# Designing a minibinder against a Pseudobutyrivibrio XRE-family regulator

The target was a Pseudobutyrivibrio transcriptional regulator containing an XRE-family helix-turn-helix domain; the sequence used may be only part of the protein.

Target sequence: MDTLMTGKDFIARLDELLNERCMSDSDIHKKVKLSSGTISKMRSNGSDPTFRTIQLVCIALGVSLSEFFDTNKKPQNGDYFSEYELELVALSRKANPEQKGRLQAYAEGLVGN

The site lay mainly on the target's C-terminal helices and adjoining loops, and the binder was a 64-residue design with three helices.

Starting binder: SMSPRTAGNLALAIIAEVIKSVRGPPEARRALRSLDLIERHYRRNGLPPPSRRLRRLRERARAA

Computed backbone of the complex, before any changes:
């Protein structure tokens, strides 16, 4: 095993965190000043991210640098959202205030009752 | 049926989107209560809560 992380290792960890948070590449670009093509280029060519890119990605994800690079985190079986669940999160982005109240109640029902 | 982990993760993803549009103290208080419910859900199911993300979301809700 190469002891140096590559751009592919960065993308793999990014994908884990995006899936866990039900986010897309575009959600990152919406939250931070990062060129819209930066992530897609790394996916296609495996280039190494700049330290600035790493920091911006962490800010967008709401994680620390240490949390992003935590190698002790084990993949969780069945952690990916279904197409339906991804659609629910996408709808919550577009929801008006009344719809957001209903989605919030749904979320509370998933975990509270 | 949905696993406790997937339920917590989905609820958290939805509440994170809600927090982006929180307007004023009543909505902030509700969002904070929802985050408390989600954290409790992880704990009672033996799951590690995403503490750093929860902290940052609480900070965002309070700043709204």
């Amino acid at each position: 095993m190469d002891t140096l992380m590559t751009g592919k290792d960065f993308i793999a960890r990014l994908d884990e965190l995006l899936n866990e948070r039900c986010m897309s590449d575009s959600d990152i670009h919406k939250k931070v000043k990062l060129s819209s093509g930066t992530i897609s280029k790394m996916r296609s060519n495996g280039s190494d991210p700049t330290f600035r890119t790493i920091q911006l990605v962490c800010i967008a994800l709401g994680v620390s640098l240490s949390e992003f690079f935590d190698t002790n985190k084990k993949p969780q079986n069945g952690d990916y959202f279904s197409e339906y669940e991804l659609e629910l999160v996408a709808l919550s982005r577009k929801a008006n205030p009344e719809q957001k109240g209903r989605l919030q109640a749904y979320a509370e029902g998933l975990v509270g009752n | 049926s949905m696993s406790p982990r997937t339920a917590g993760n989905l609820a958290l993803a939805i509440i994170a989107e809600v927090i982006k549009s929180v307007r004023g103290p009543p909505e902030a208080r509700r969002a904070l209560r929802s985050l408390d419910l989600i954290e409790r859900h992880y704990r009672r199911n033996g799951l590690p809560p995403p503490s750093r993300r929860l902290r940052r979301l609480r900070e965002r809700a309070r700043a709204a």

All structures and outcomes were computed, not measured, with each effect reflecting a prediction of the interface. Each variant was compared with the baseline, the best design up to that point. Substitutions always refer to the binder, and residues numbered above 64 belong to the target.

## 1. Positions 10, 17 and 18

p.Leu10Phe/p.Glu17Ile/p.Val18Ser gave a large predicted loss. In the starting binder, Leu10 lay against target Phe81, Glu85 and Leu110, Glu17 formed a salt bridge with Arg93, and Val18 touched Gln104. The variant could not be placed reliably, so its contacts were unknown.

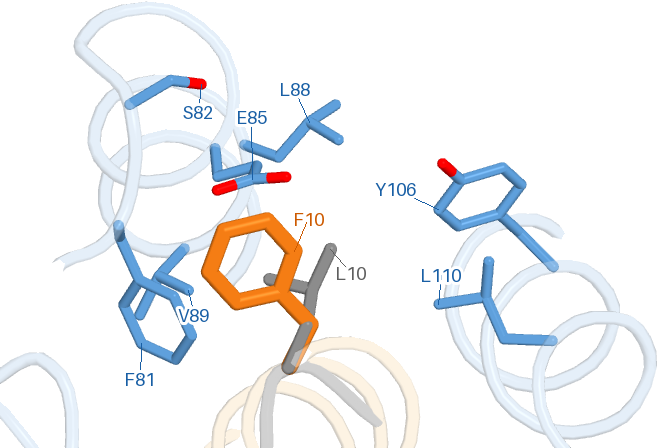
p.Leu10Phe overlaid on the baseline pose near target Phe81, Glu85 and Leu110, with the old side chain gray, the new one orange and target residues blue. These views use one predicted model apiece and draw its polar contacts as dashes; some don't hold up in repeat predictions, and the text doesn't count them.

## 2. Positions 13 and 30

Predicted binding was weaker with p.Ala13Leu/p.Arg30Ala, and no dependable pose emerged. Binder Ala13 had rested on target Val89, while Arg30 had touched Gln104 and paired with Glu108. Leucine needs more room and alanine cannot form a salt bridge, so either could have contributed.

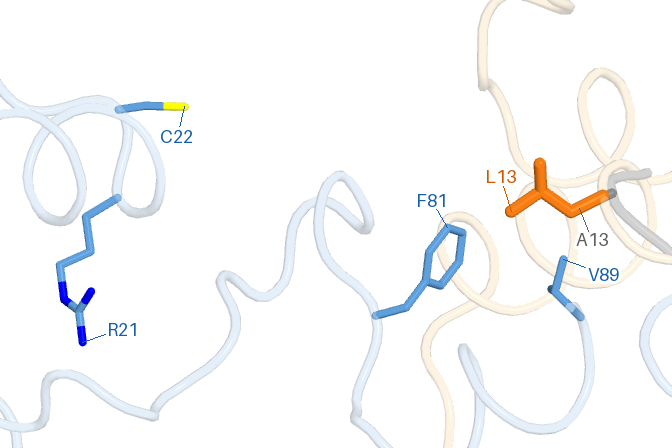
p.Ala13Leu with target Arg21, Cys22, Phe81 and Val89.

## 3. Positions 30 and 53

p.Arg30Phe/p.Arg53Lys was predicted to bind far more weakly, and its placement was uncertain. Phenylalanine removed the charge that had paired with target Glu108. Lysine kept a positive charge at binder position 53, which had sat near the similarly charged target Arg21.

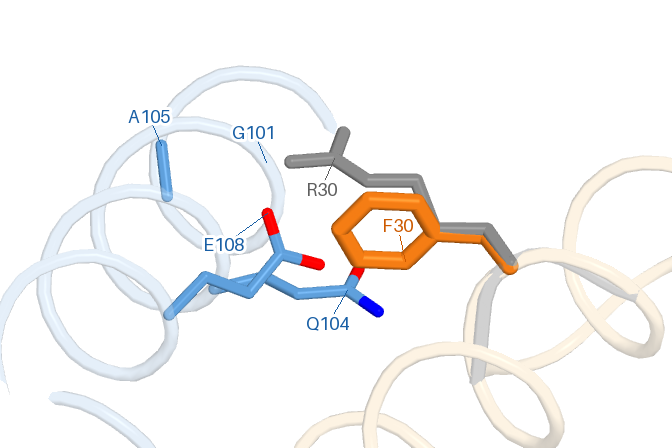
p.Arg30Phe overlaid on the baseline pose near target Gln104 and Glu108.

## 4. Positions 30 and 38

A large predicted loss followed p.Arg30Ala/p.Ile38Leu. The binder again gave up its salt bridge to target Glu108, and the side chain touching Val111 changed shape. Without a trustworthy pose, the cause stayed open, although Arg30 was a common thread with the previous two variants.

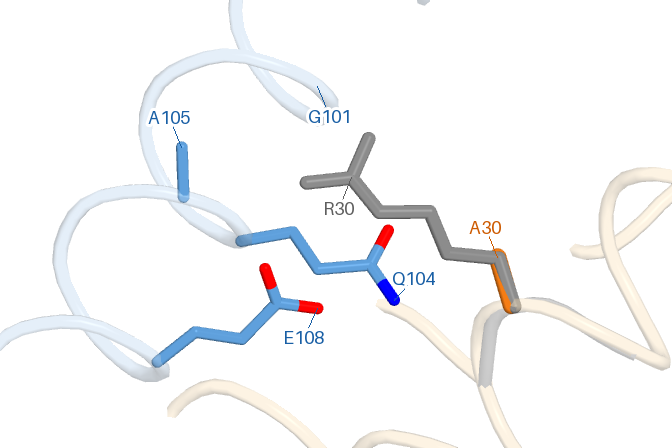
p.Arg30Ala overlaid on the baseline pose near target Gln104 and Glu108.

## 5. Positions 17, 18 and 52

p.Glu17Gly/p.Val18Leu/p.Arg52Pro produced a predicted gain and became the baseline. Binder Val18 had touched only Gln104, whereas the longer leucine also reached Ser92, Lys100 and Leu103. Gly17 gave up the Arg93 salt bridge and only grazed the target, and position 52 lost its faint contacts.

The pose shifted, moving binder Leu10 from Phe81 and Glu85 to Tyr84, and bringing Ala13 against Glu85 and Lys20 against Arg93. Fuller packing at position 18 and less bulk at 17 may have let helix 1 settle better, but their effects were not separated.

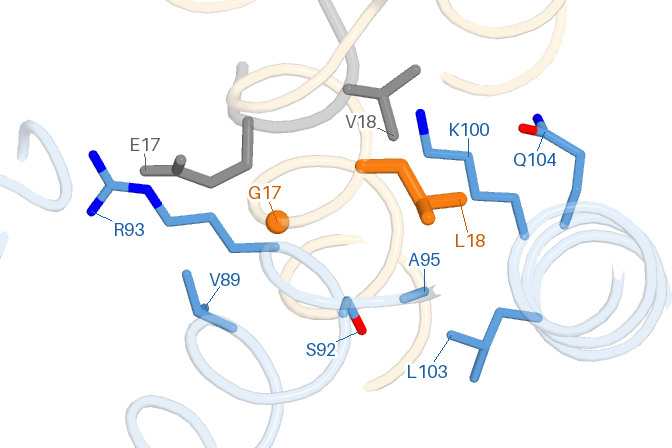
p.Val18Leu and p.Glu17Gly with target Ser92, Arg93, Lys100, Leu103 and Gln104.

## 6. Positions 16, 30 and 53

p.Ala16Val/p.Arg30Met/p.Arg53Ala was predicted to bind more weakly. Binder Val16 added Val89 to its Phe81 contact, and Met30 stayed against Gln104, gaining a hydrogen bond through its own backbone. Arg53 had hydrogen-bonded to the Asp79 backbone and lain against Asp79 and Phe81. Alanine kept none of this, which may have outweighed the additions.

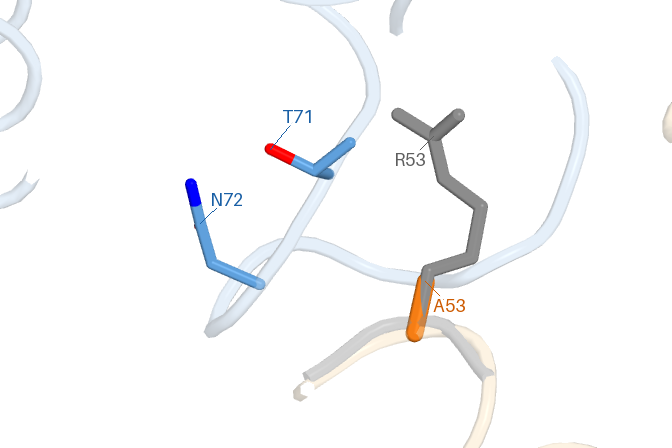
p.Arg53Ala near target Thr71 and Asn72, with the old binder overlaid on the new pose.

## 7. Positions 2, 18 and 38

The result of p.Met2Ile/p.Leu18Met/p.Ile38Val was a predicted loss. Binder Ile2 only brushed Leu110, where methionine had packed, and Met18 kept three of leucine's partners but lost Ser92. Val38 still met Val111. Poorer packing may have been responsible, despite new salt bridges from binder Lys20 and Arg56 to target Asp27 and Glu20.

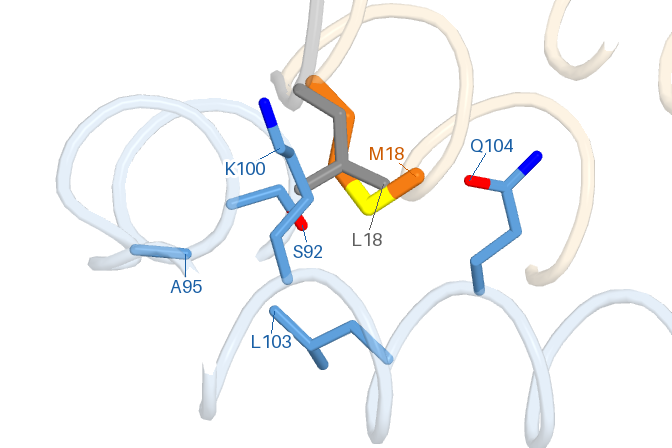
p.Leu18Met with target Ser92, Lys100, Leu103 and Gln104.

## 8. Positions 22 and 41

With p.Val22Pro/p.His41Phe, predicted binding was stronger, and both substitutions were carried forward. Binder position 41 touched Val111 before and after, and a nonpolar ring plausibly suited that valine better. Position 22 made no lasting target contact in either form, though proline may have stiffened its loop. Elsewhere, binder Pro52 met Asp79 and Arg56 paired with target Glu20, while Glu27 lost its salt bridge to Lys100.

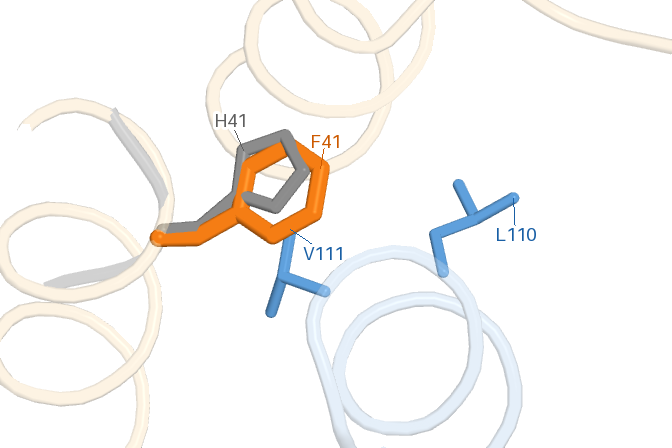
p.His41Phe near target Leu110 and Val111, with the old binder overlaid on the new pose.

## 9. Positions 13 and 17

p.Ala13Ile/p.Gly17Tyr led to a large predicted loss. Binder Ala13 had nestled against Phe81, Glu85 and Leu88, but isoleucine retained only Phe81. Tyr17 leaned on Val89, which glycine had merely grazed. The pose moved, separating binder Ala16 from Phe81, Leu18 from Ser92 and Lys20 from Arg93, which suggested too much bulk on this face of helix 1.

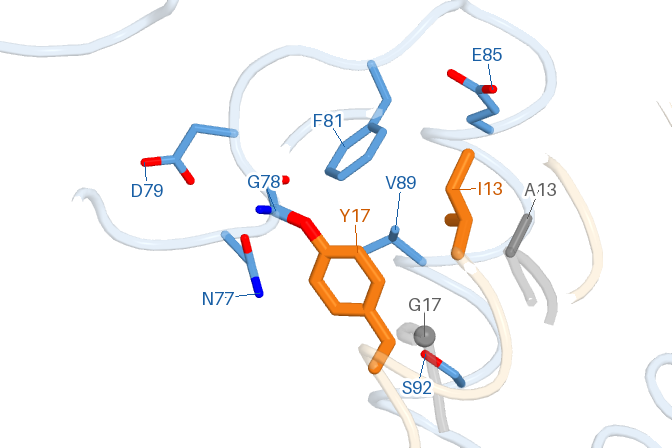
p.Gly17Tyr and p.Ala13Ile with target Phe81, Glu85, Val89 and Ser92.

## 10. Positions 27 and 37

p.Glu27Ala/p.Leu37Asn left predicted binding essentially unchanged and was not kept. Alanine dropped binder Glu27's faint contact with Lys100, and Asn37 brushed Val111 where leucine had lain against Glu108. Leu18 also lost Leu103. Neither replaced side chain appeared essential.

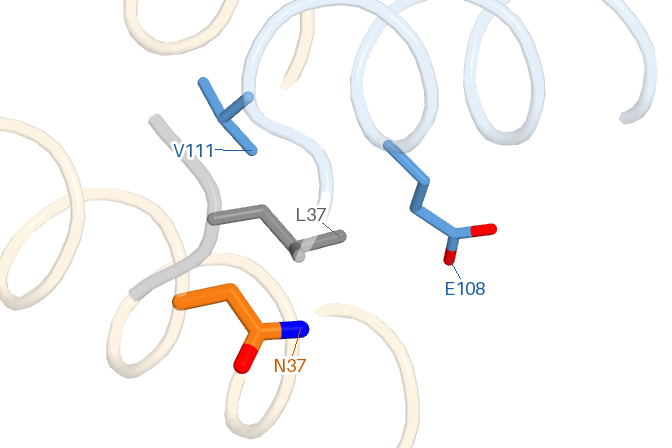
p.Leu37Asn with target Glu108 and Val111.

## 11. Positions 16, 18 and 60

Predicted binding weakened with p.Ala16Met/p.Leu18Asn/p.Arg60Trp. Binder Met16 left Phe81 for target Arg21, Cys22 and Val89, and Trp60 lay more fully against target Arg21 than arginine had. Asn18 hydrogen-bonded to Ser92, Gln104 and the Lys100 backbone, but kept only Lys100 among leucine's packing partners. Polar groups pay a price for leaving water, so these bonds may not have made up for the lost nonpolar fit.

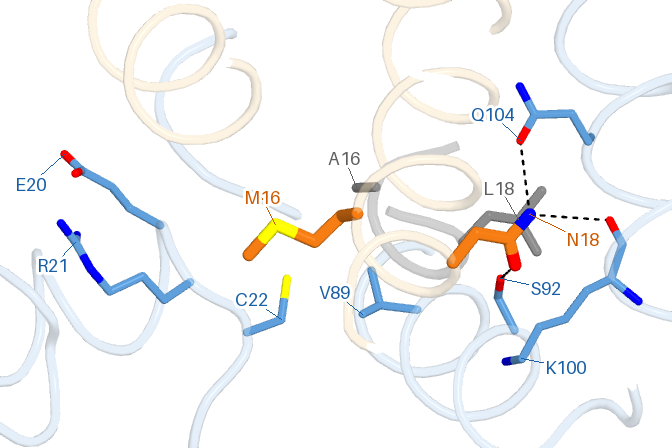
p.Leu18Asn and p.Ala16Met with target Arg21, Val89, Ser92, Lys100 and Gln104.

## 12. Positions 11 and 60

p.Ala11Val/p.Arg60Leu brought a predicted loss. Binder Val11 kept alanine's contacts with Ala107 and Leu110 and added Val111, while Leu60 lost a marginal contact with target Arg21. However, binder Met2, Ile14 and Ile38 came away from Leu110, Ala107 and Val111, respectively. The branched valine may have wedged the helices apart.

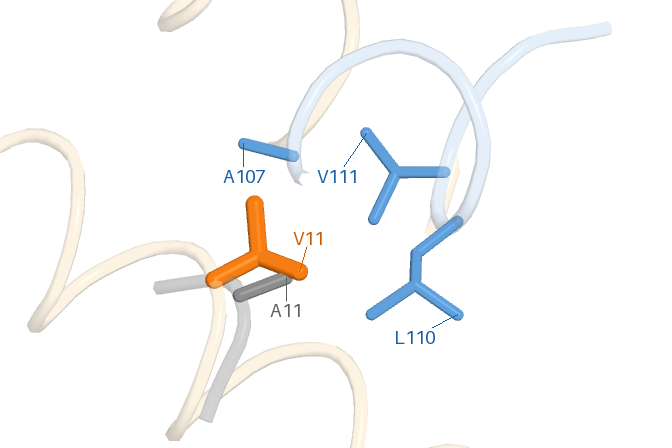
p.Ala11Val with target Ala107, Leu110 and Val111.

## 13. Positions 20, 53 and 60

p.Lys20Ala/p.Arg53Leu/p.Arg60Gln was predicted to bind more tightly and became the baseline. Binder Ala20 still touched Arg93, without lysine's positive charge beside target Lys31 and Arg93. Leu53 gave up arginine's hydrogen bonds to the backbone of target residues 78 to 80 but stayed against Tyr80 and Phe81. Gln60 lost the faint contact with target Arg21.

Binder Asn9 also met Glu85, Pro50 met Tyr80, and Arg44 hydrogen-bonded to Asn113, although Pro52 left Asp79 and Arg56 lost its salt bridge. Reduced repulsion and a nonpolar partner for the aromatic rings were both plausible reasons for the gain.

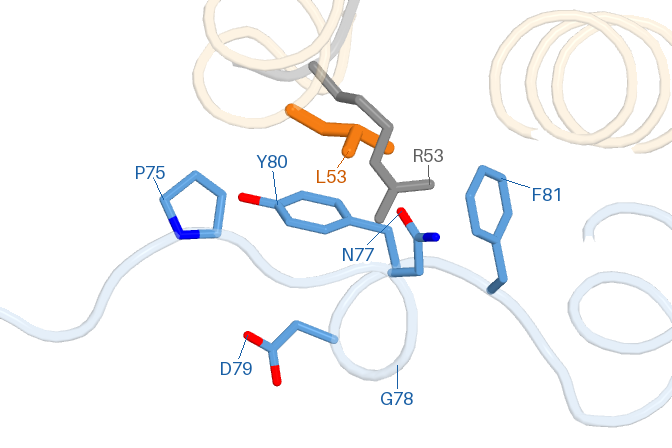
p.Arg53Leu with target Gly78, Asp79, Tyr80 and Phe81.

## 14. Positions 45 and 51

For p.Asn45His/p.Ser51Thr, predicted binding was about the same, and the baseline stood. Neither binder position held a lasting target contact before or after, which fitted the neutral result. Binder Asn9 lost Glu85 without evident cost.

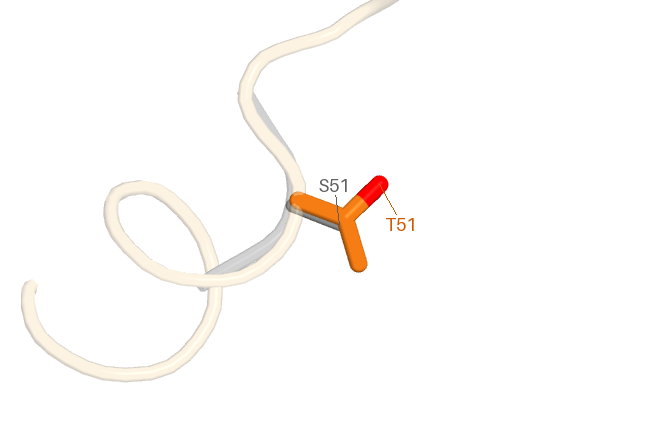
p.Ser51Thr, with no target residue close enough to be drawn.

## 15. Positions 12 and 41

p.Leu12Trp/p.Phe41Val made predicted binding much weaker. Binder Leu12 had rested on Phe81 and Phe41 on Val111. Enlarging one and shrinking the other could have disturbed both patches, but the pose was too uncertain to tell.

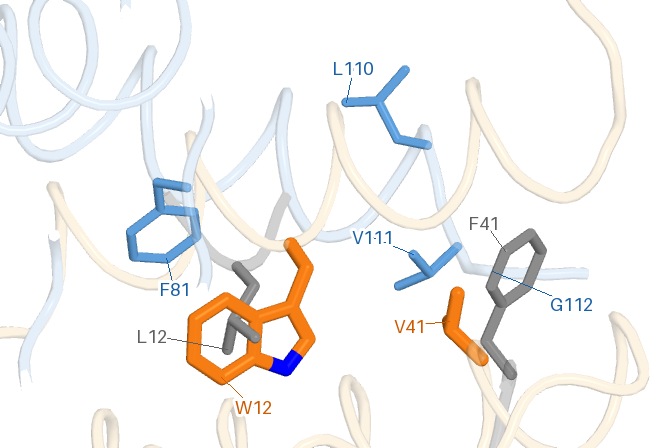
p.Phe41Val and p.Leu12Trp overlaid on the baseline pose near target Phe81, Leu110 and Val111.

## 16. Positions 2 and 12

p.Met2Tyr/p.Leu12Trp gave a large predicted loss. Binder Tyr2 and Trp12 kept their predecessors' partners, Leu110 and Phe81, but Leu18 lost Leu103, Arg44 lost Asn113 and Pro50 lost Tyr80. The larger rings may have unsettled the wider fit, with suspicion falling on Trp12 because the preceding variant shared it.

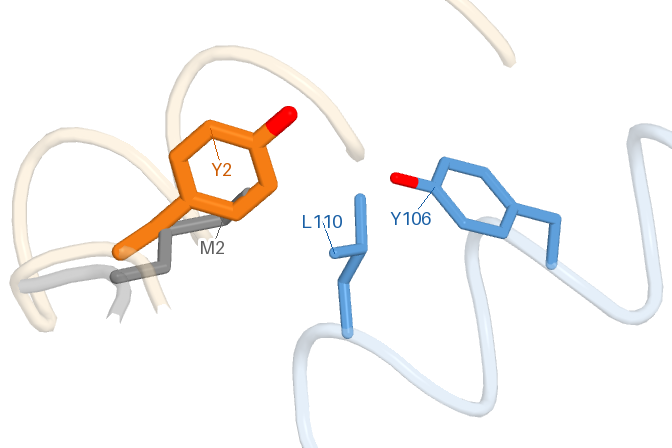
p.Met2Tyr near target Tyr106 and Leu110, with the old binder overlaid on the new pose.

## 17. Positions 12, 13 and 15

Predicted binding was far weaker for p.Leu12Phe/p.Ala13Pro/p.Ile15Arg, which had no reliable pose. Binder Leu12 had touched Phe81, Ala13 had met Phe81, Glu85 and Leu88, and Ile15 had lain on Ala107. Proline tends to break helices and arginine is a poor partner for alanine, so there were several possible causes.

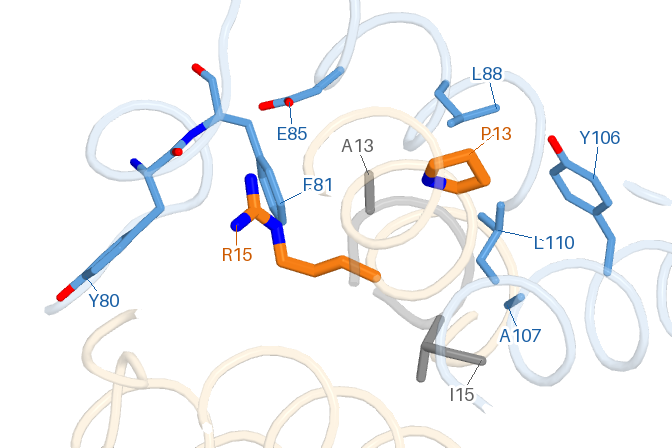
p.Ala13Pro and p.Ile15Arg overlaid on the baseline pose near target Phe81, Glu85, Leu88 and Ala107.

## 18. Positions 10, 12 and 50

p.Leu10Phe/p.Leu12Val/p.Pro50Ser was predicted to bind more weakly. Binder Phe10 added Glu85 to leucine's partners, Tyr84 and Leu88, and Val12 stayed on Phe81, but Ser50 lost proline's contact with Tyr80. Despite new contacts elsewhere, Ala11 left Leu110 and Ile14 left Leu88, suggesting a looser nonpolar core.

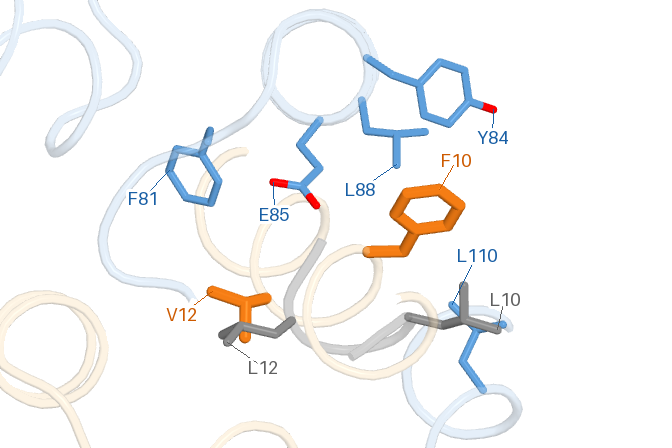
p.Leu10Phe and p.Leu12Val with target Phe81, Tyr84, Glu85 and Leu88.

## 19. Positions 11, 60 and 62

A large predicted loss came with p.Ala11Leu/p.Gln60Ser/p.Arg62Met. Binder Leu11 kept Ala107 but exchanged Leu110 for Val111, while Ile15 lost Ala107 and Arg44 lost Asn113. Positions 60 and 62 made no lasting target contact either way, so crowding at position 11 was the likeliest explanation, as with valine earlier.

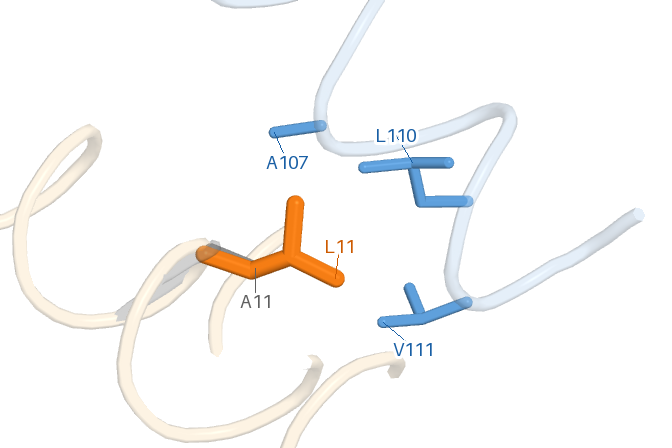
p.Ala11Leu near target Ala107, Leu110 and Val111, with the old binder overlaid on the new pose.

## The resulting design

Variant 13 was the best overall, combining the substitutions of variants 5, 8 and 13. It had a confidently modelled interface and was predicted to bind far more tightly than the starting design.

Final binder: SMSPRTAGNLALAIIAGLIASPRGPPEARRALRSLDLIERFYRRNGLPPPSPLLRRLREQARAA

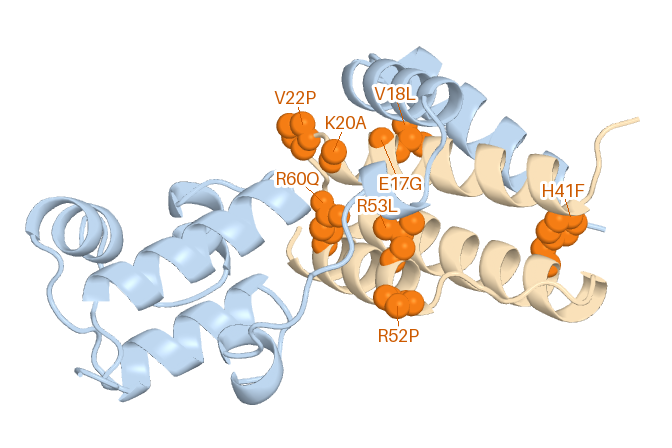
The final complex, with the target pale blue, the binder pale orange and side chains that differ from the start as orange spheres.

## What the predictions favored

Every variant changed several residues, so these preferences are inferences. Binder helix 1 carried most of the interface through closely fitted nonpolar side chains: Leu10 on target Tyr84 and Leu88, Leu12 on Phe81, Ile14 among Leu88, Leu103, Tyr106 and Ala107, and Ile15 on Ala107. Leucine was favored at position 18, against Ser92, Lys100, Leu103 and Gln104. Small residues were favored in between, with alanine at 11, 13 and 16 and glycine at 17.

On binder helix 2, the predictions favored keeping Arg30, which joined Ser34 in engaging target Gln104 and Glu108. Nonpolar Ile38 and Phe41 covered Val111, and Arg44 hydrogen-bonded to the target's C-terminal end. Binder Pro50 and Leu53 supplied nonpolar surface for Tyr80, with Leu53 also meeting Phe81.

The predictions argued against bulk at the small positions, aromatic rings at 10 and 12, polar residues at 18, proline within helix 1 and positive charge at 20, near target Lys31 and Arg93. Extra contacts at a substituted residue often came with weaker predicted binding when the surrounding packing was lost.